# Designing a nanobody against a gamma-butyrobetaine dioxygenase-like protein

The target is a gamma-butyrobetaine dioxygenase-like protein from *Oscarella lobularis*.

Target sequence, possibly a single domain: MTVQSTSDPSHLAYTSGTLTLHVDFPTIAYSPEFQIFHCIHQVSGSDAGSTWYCDGFAAAHHLKREYPKAFRILSEYKCYNRDVGTDYIAYDSICWHPILRLDRFGELEGIFLSNHMRGDRFSVKAKDELFHWYEAYYRFMRLLHDHERFLVRVKLQPGEIVVFDNLRVMHGRPEFELKNDEKRHIELIYCDTDSVYANARSLASAK

Starting nanobody, numbered sequentially along the chain: EVQLVESGGGVVQPGGSLRLSCVASRIGYILLMVAWYRQTPGNQRDWLATITQDGVTLYADSVKGRFTVSRDNAKNTVYLQMNSLRPEDTALYYCRDMLYDYWGQGTLVTVSS

Predicted starting complex, target first:
Amino acid sequence: MTVQSTSDPSHLAYTSGTLTLHVDFPTIAYSPEFQIFHCIHQVSGSDAGSTWYCDGFAAAHHLKREYPKAFRILSEYKCYNRDVGTDYIAYDSICWHPILRLDRFGELEGIFLSNHMRGDRFSVKAKDELFHWYEAYYRFMRLLHDHERFLVRVKLQPGEIVVFDNLRVMHGRPEFELKNDEKRHIELIYCDTDSVYANARSLASAK
Amino acid sequence: EVQLVESGGGVVQPGGSLRLSCVASRIGYILLMVAWYRQTPGNQRDWLATITQDGVTLYADSVKGRFTVSRDNAKNTVYLQMNSLRPEDTALYYCRDMLYDYWGQGTLVTVSS
């Protein structure tokens, strides 16, 4: 998958504006667990074209310690995630997830947060409960974007690659300017954990 | 750095209306969850209303029914429509970005005969 910024984009991911910390594909039941960024071309300047990364599990554990009600709200209430597009074909992808998915033992299993793909429907219907959800959501968003604690900025140069766990490590970017018809070009590759582990076991069995 | 910019303040008679606007100073900065506050001299800022990216709104009891917060995402702008203004609504009005806790400089609203 190719992500490029142009002077007249039709999708937020192709713009030069801010893309807050998120995971990819919260709109499907089995989101890809590994994501690879490969920088092909980068804009000039010291900070323009930087990417944000955040260990979402670390931020969520902090949320649990300091704001346990907010953690509970984000793990118990599901919200609507929708992506409608025509990238390759026309599609309308919908999936319900809590922001924080826990396993049967109460441990973090994944984070399903994308502010640009989140819809306006919730498993919570009372207005005061919905306001508490937004308070919890905002509180978590502030933790994720805490530059001194959880957020790392990296400006990828041509030829550099980043590999990360899409369900744990959140990514985004600050706004940047496009100068002199510059383009920012990142190639994306996705892998799921089941395929990786199945292939690893197969390779390990070959003697 | 980002600053928010309020506009639309002014002098109005009791019973009048004003519409305030809130934008970000930096092109490309997307307003997500924005709140409106007001402050009179010598007092703390009072919360008035909040709007989410999706248009979900909440209001303080003191302004419910008279004030309406809204947004135009295409223009990346949040509005506060103030109707049936009273002299006690005279204050400096601020918008606040709830994600990064950015504030504006404020816009003055004066309600007087």

All structures and outcomes here are computed rather than measured.

## Candidate 1

Binder L58 in CDR2 rests on target F131, and binder M98 in CDR3 on target Y138. What do L58K and M98Y do together?

Prediction: The pair is expected to enhance affinity, and this design becomes the template for further mutations. Both contacts persist, Y98 adds a backbone hydrogen bond to target R142, and binder M33 and T50 now meet target F131. A closer fit may explain the gain, but neither mutation can be credited alone.

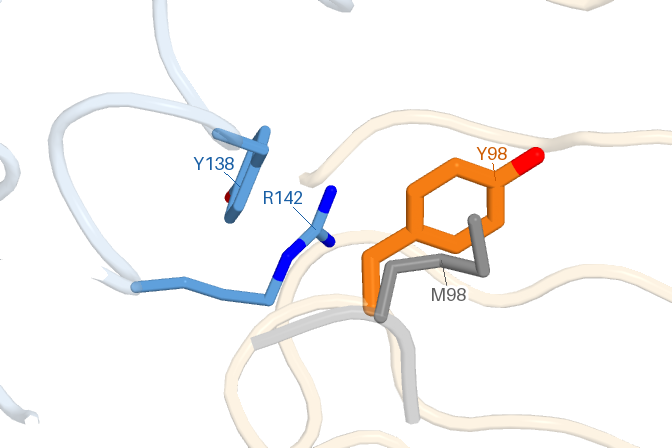
M98Y beside target Y138 and R142, with the old side chain gray, the new one orange and target residues blue. Here and below, any dashes link polar atoms that lie close in one sampled model; the text follows the consensus of the predictions, so the two can differ.

## Candidate 2

Binder D54 in CDR2 forms a salt bridge with target R118, touches D120 and hydrogen-bonds to Y134. How does the longer acid of D54E fare?

Prediction: Predicted binding is improved, and E54 joins the template. It keeps those interactions and also packs against target R121, F122, L130 and Y134, probably thanks to its extra methylene. CDR1 contacts rearrange, with binder I27 replacing G28 in a backbone hydrogen bond to target T18.

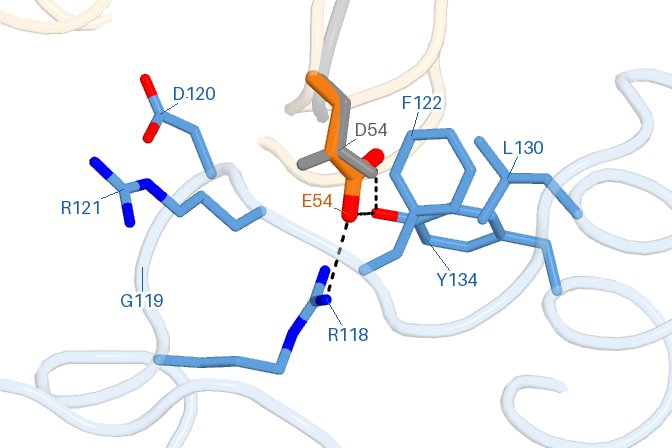
D54E among target R118, D120, F122 and Y134, with the old binder laid onto the new pose.

## Candidate 3

Binder G28 in CDR1 only grazes target T18. What happens when G28L adds a side chain?

Prediction: The calculation strongly disfavors it. Leucine contacts target L12, T15, G17 and T18, but binder I27 loses its backbone bond to T18, and binder I30 leaves target N115. The added bulk may displace the loop.

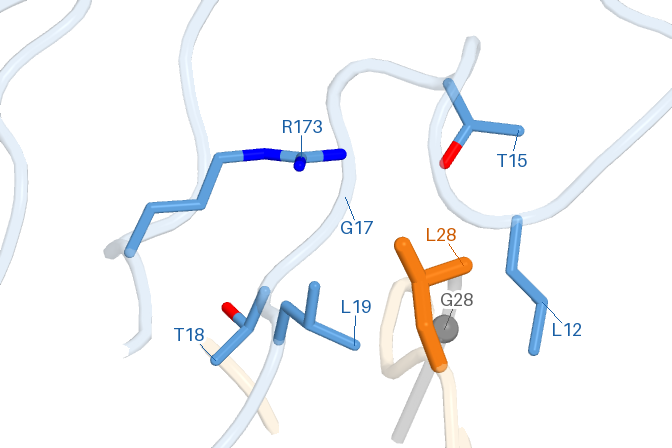
G28L near target L12, T15, G17 and T18.

## Candidate 4

Binder E54 pairs with target R118 and hydrogen-bonds to Y134. What is the effect of E54Q, a neutral amide of similar size?

Prediction: Predicted binding is greatly reduced, and no reliable pose emerges. Glutamine cannot form the salt bridge, which suggests that the charge matters.

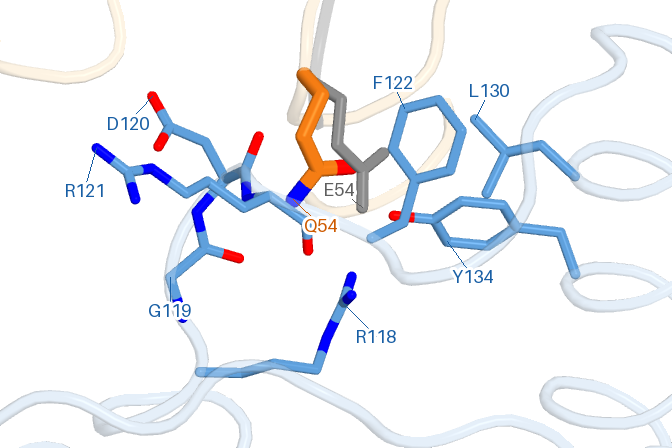
E54Q laid onto the template's pose, near target R118, D120 and Y134.

## Candidate 5

Binder K58 lies against target F131, while binder D97 in CDR3 touches and hydrogen-bonds to target Y138. How do K58I and D97W compare?

Prediction: They are expected to reduce affinity. I58 still meets target F131, but W97 lacks the hydrogen bond and hardly reaches Y138. That loss is a plausible cause, though the two effects cannot be separated.

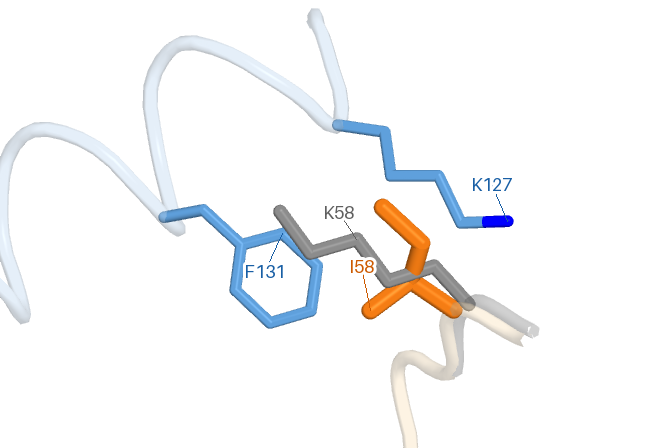
K58I beside target K127 and F131.

## Candidate 6

Besides its polar bonds to target R118 and Y134, binder E54 touches the target's nonpolar F122 and L130. What does the hydrophobic E54I do?

Prediction: Predicted binding is reduced. The pose shifts and CDR1 contacts rearrange, leaving I54 against target D120 and Y134 with neither polar bond. Nonpolar packing apparently does not replace the acid, although the contacts do not explain why isoleucine costs less than glutamine.

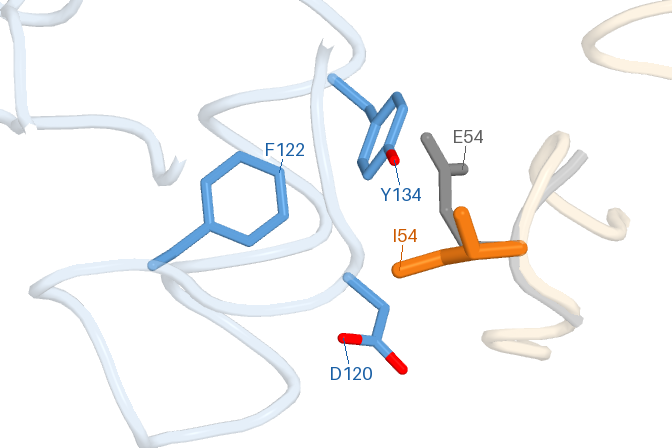
E54I near target D120, F122 and Y134, with the old binder laid onto the new pose.

## Candidate 7

Binder R26 in CDR1 makes a salt bridge with target E175. What follows from R26P?

Prediction: The calculation favors it, and P26 enters the template. Proline gives up the salt bridge but sits against target T18 and E175. Its ring may steady the loop enough to outweigh the lost charge pair.

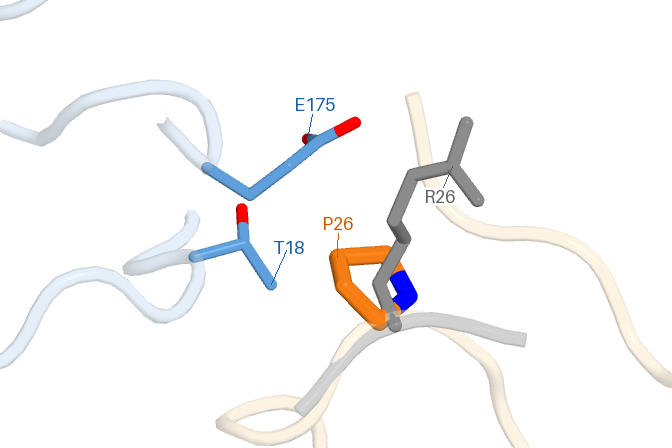
R26P beside target T18 and E175.

## Candidate 8

Binder L32 in CDR1 contacts target R118 and Y137, while binder D97 touches target Y138 and makes a backbone hydrogen bond to it. How do L32Y and D97V fare?

Prediction: They are expected to reduce affinity sharply, and the binder cannot be placed with confidence. Tyrosine may crowd its site, or valine may suit the loop less well than aspartate.

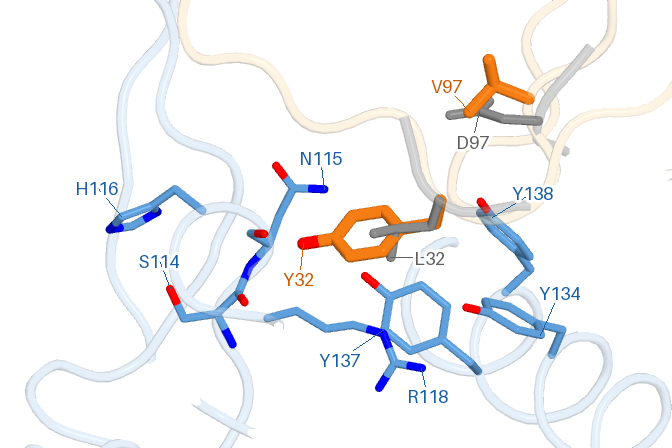
L32Y and D97V laid onto the template's pose, near target R118, Y137 and Y138.

## Candidate 9

Binder G28 skims target T18, N115 and H116, binder E54 pairs with target R118, and binder V56 in CDR2 contacts target K127, L130 and F131. What comes of G28T, E54D and V56I?

Prediction: The combination is strongly disfavored by the calculation. I56 adds target Y134, but D54, while keeping the salt bridge, loses target R121, F122 and L130. T28 makes little contact, and binder P26 and I27 lose their hold on the target. The shorter acid and a disturbed CDR1 may both contribute, consistent with candidates 2 and 3.

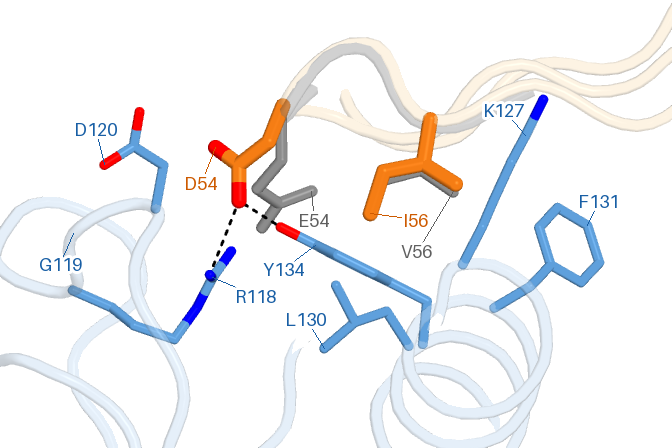
E54D and V56I near target R118, F131 and Y134, with the old binder laid onto the new pose.

## Candidate 10

Binder I30 in CDR1 touches target N115 and H116, with a backbone hydrogen bond to N115. In CDR2, Q53 hydrogen-bonds to target R118 and touches D120, while the T57 backbone bonds to target K127. What do I30R, Q53L and T57F do?

Prediction: Predicted binding is improved, and all three join the template. R30 keeps the N115 interactions and hydrogen-bonds to the target backbone at H116 and R118. L53 lies along target R118, G119 and D120, while F57 only brushes F131. The arginine's bonds and the leucine's packing may both help, but neither is tested alone.

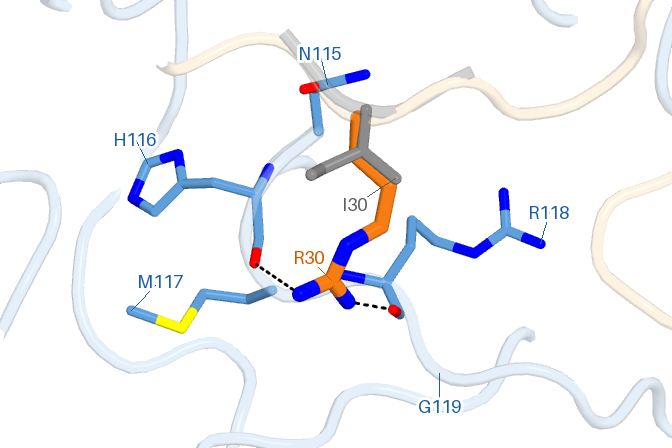
I30R beside target N115, H116 and R118.

## Candidate 11

Binder L99 in CDR3 rests on target Y138 and M141. Does the larger L99F make a difference?

Prediction: Predicted binding is essentially unchanged, so the template keeps L99. Phenylalanine also reaches target T20 and H145, but binder R30 loses its bond to target H116, perhaps offsetting the gain.

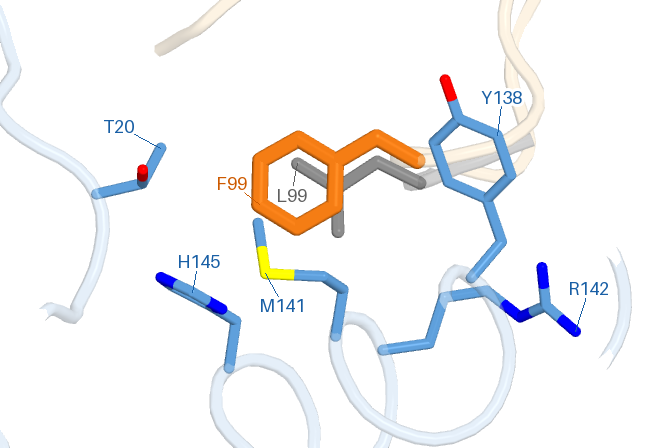
L99F among target T20, Y138, M141 and H145.

## Candidate 12

Binder I27 shares a backbone hydrogen bond with target T18, binder Y29 touches target T20 and N115, and binder E54 pairs with target R118. What happens with I27V, Y29R and E54A?

Prediction: Expected affinity is much reduced, with no dependable pose. Losing the acid is a likely contributor, given candidates 4 and 6, though the CDR1 mutations may also matter.

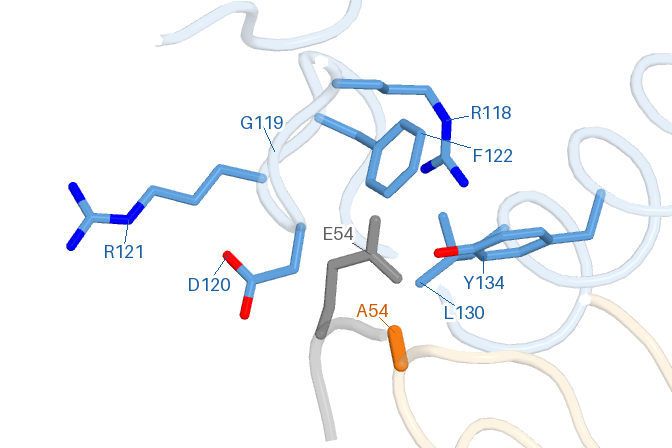
E54A near target R118, D120 and Y134.

## Candidate 13

Binder E54 lies against the target's aromatic F122 and Y134 as it pairs with R118. How does the ring of E54F fare?

Prediction: The calculation heavily disfavors it and yields no clear pose. Phenylalanine removes the charge and may also be too bulky for the site.

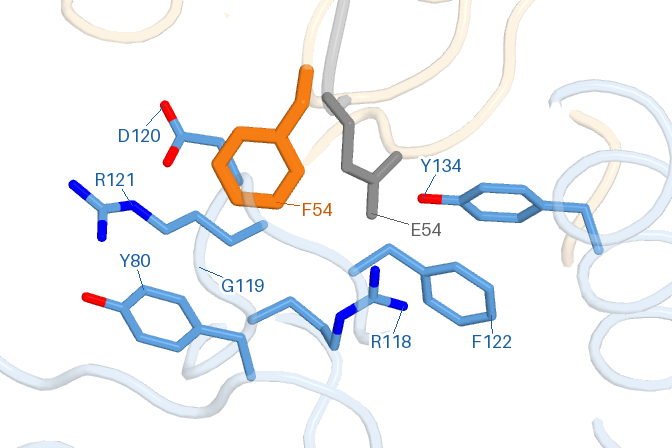
E54F laid onto the template's pose, near target R118, F122 and Y134.

## Candidate 14

Binder L32 contacts target R118, Y134 and Y137, binder F57 grazes target F131, and binder D97 touches target Y138. What results from L32G, F57L and D97K?

Prediction: Predicted binding is greatly reduced. G32 and L57 scarcely reach the target, K97 has no stable contact, and binder Y29 and R30 lose interactions with target N115. Removing the leucine at 32 may loosen CDR1, though its effect is not isolated.

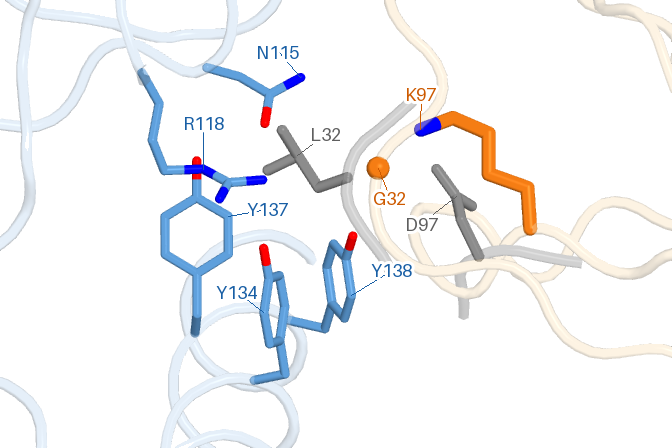
L32G and D97K near target R118, Y134, Y137 and Y138.

## Candidate 15

Binder T50 in CDR2 sits against target F131. What does T50V, swapping a hydroxyl for a methyl, do?

Prediction: Expected affinity is about the same, and T50 stays. Valine keeps the contact, suggesting that the hydroxyl is dispensable. Target R142 gains contact with binder L99 and a salt bridge with binder D101, but also nears the binder's like-charged R96.

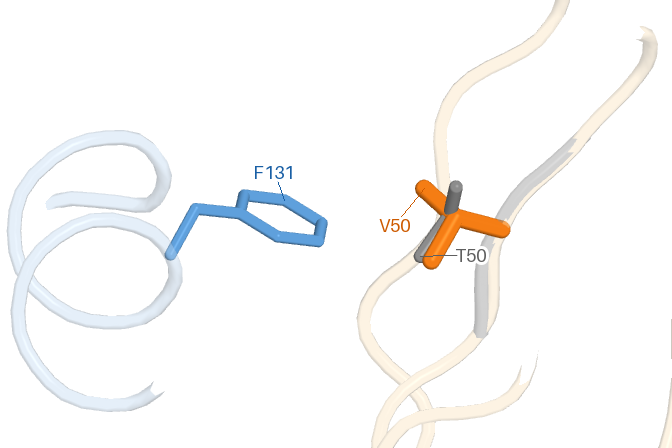
T50V beside target F131.

## Candidate 16

Binder I27 holds target T18 through a backbone hydrogen bond. What is the effect of I27F?

Prediction: The calculation shows no clear preference, so I27 stays. F27 only skims target G17 and T18, without the backbone bond, and binder R30 loses its bond to target H116. The contacts do not explain why these losses are tolerated.

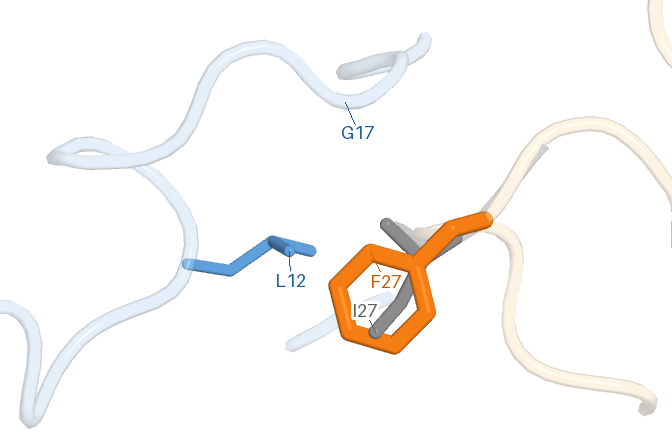
I27F near target L12 and G17.

## What the target wants

Candidate 10 is the best design overall, with predicted binding far better than that of the starting nanobody. It carries R26P, I30R, Q53L, D54E, T57F, L58K and M98Y.

Final sequence: EVQLVESGGGVVQPGGSLRLSCVASPIGYRLLMVAWYRQTPGNQRDWLATITLEGVFKYADSVKGRFTVSRDNAKNTVYLQMNSLRPEDTALYYCRDYLYDYWGQGTLVTVSS

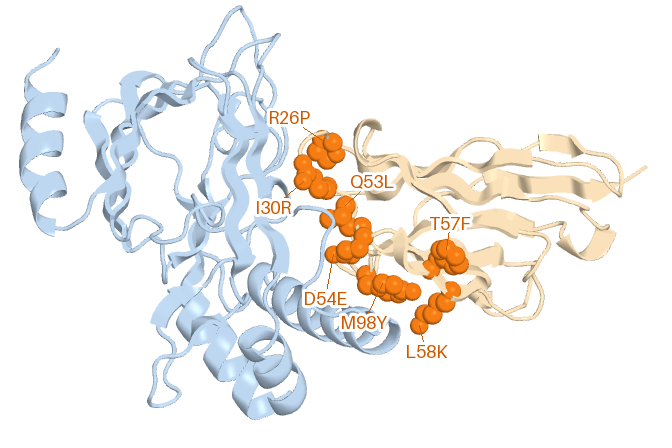
The final complex, with the target pale blue, the binder pale orange and side chains that differ from the start as orange spheres.

The predictions most clearly favor glutamate at binder position 54, with the charge to pair with target R118 and the length to reach F122 and L130. In CDR1 they favor proline at 26 and glycine at 28. Arginine at 30 and leucine at 53, which engage the target between N115 and D120, are supported only as part of a group of mutations, as are lysine at 58 and tyrosine at 98.

In the favored model, binder L32, M33, T52, V56, D97, Y98 and L99 cover the target's aromatic helical surface at F131, Y134, Y137 and Y138, mostly with nonpolar side chains. Binder positions 27, 50 and 99 each tolerate the single substitution tried, without predicted gain.

The predictions argue against uncharged residues at binder position 54 and bulk at 28. They also disfavor every combination tried that replaces binder L32 or D97, though neither is changed alone.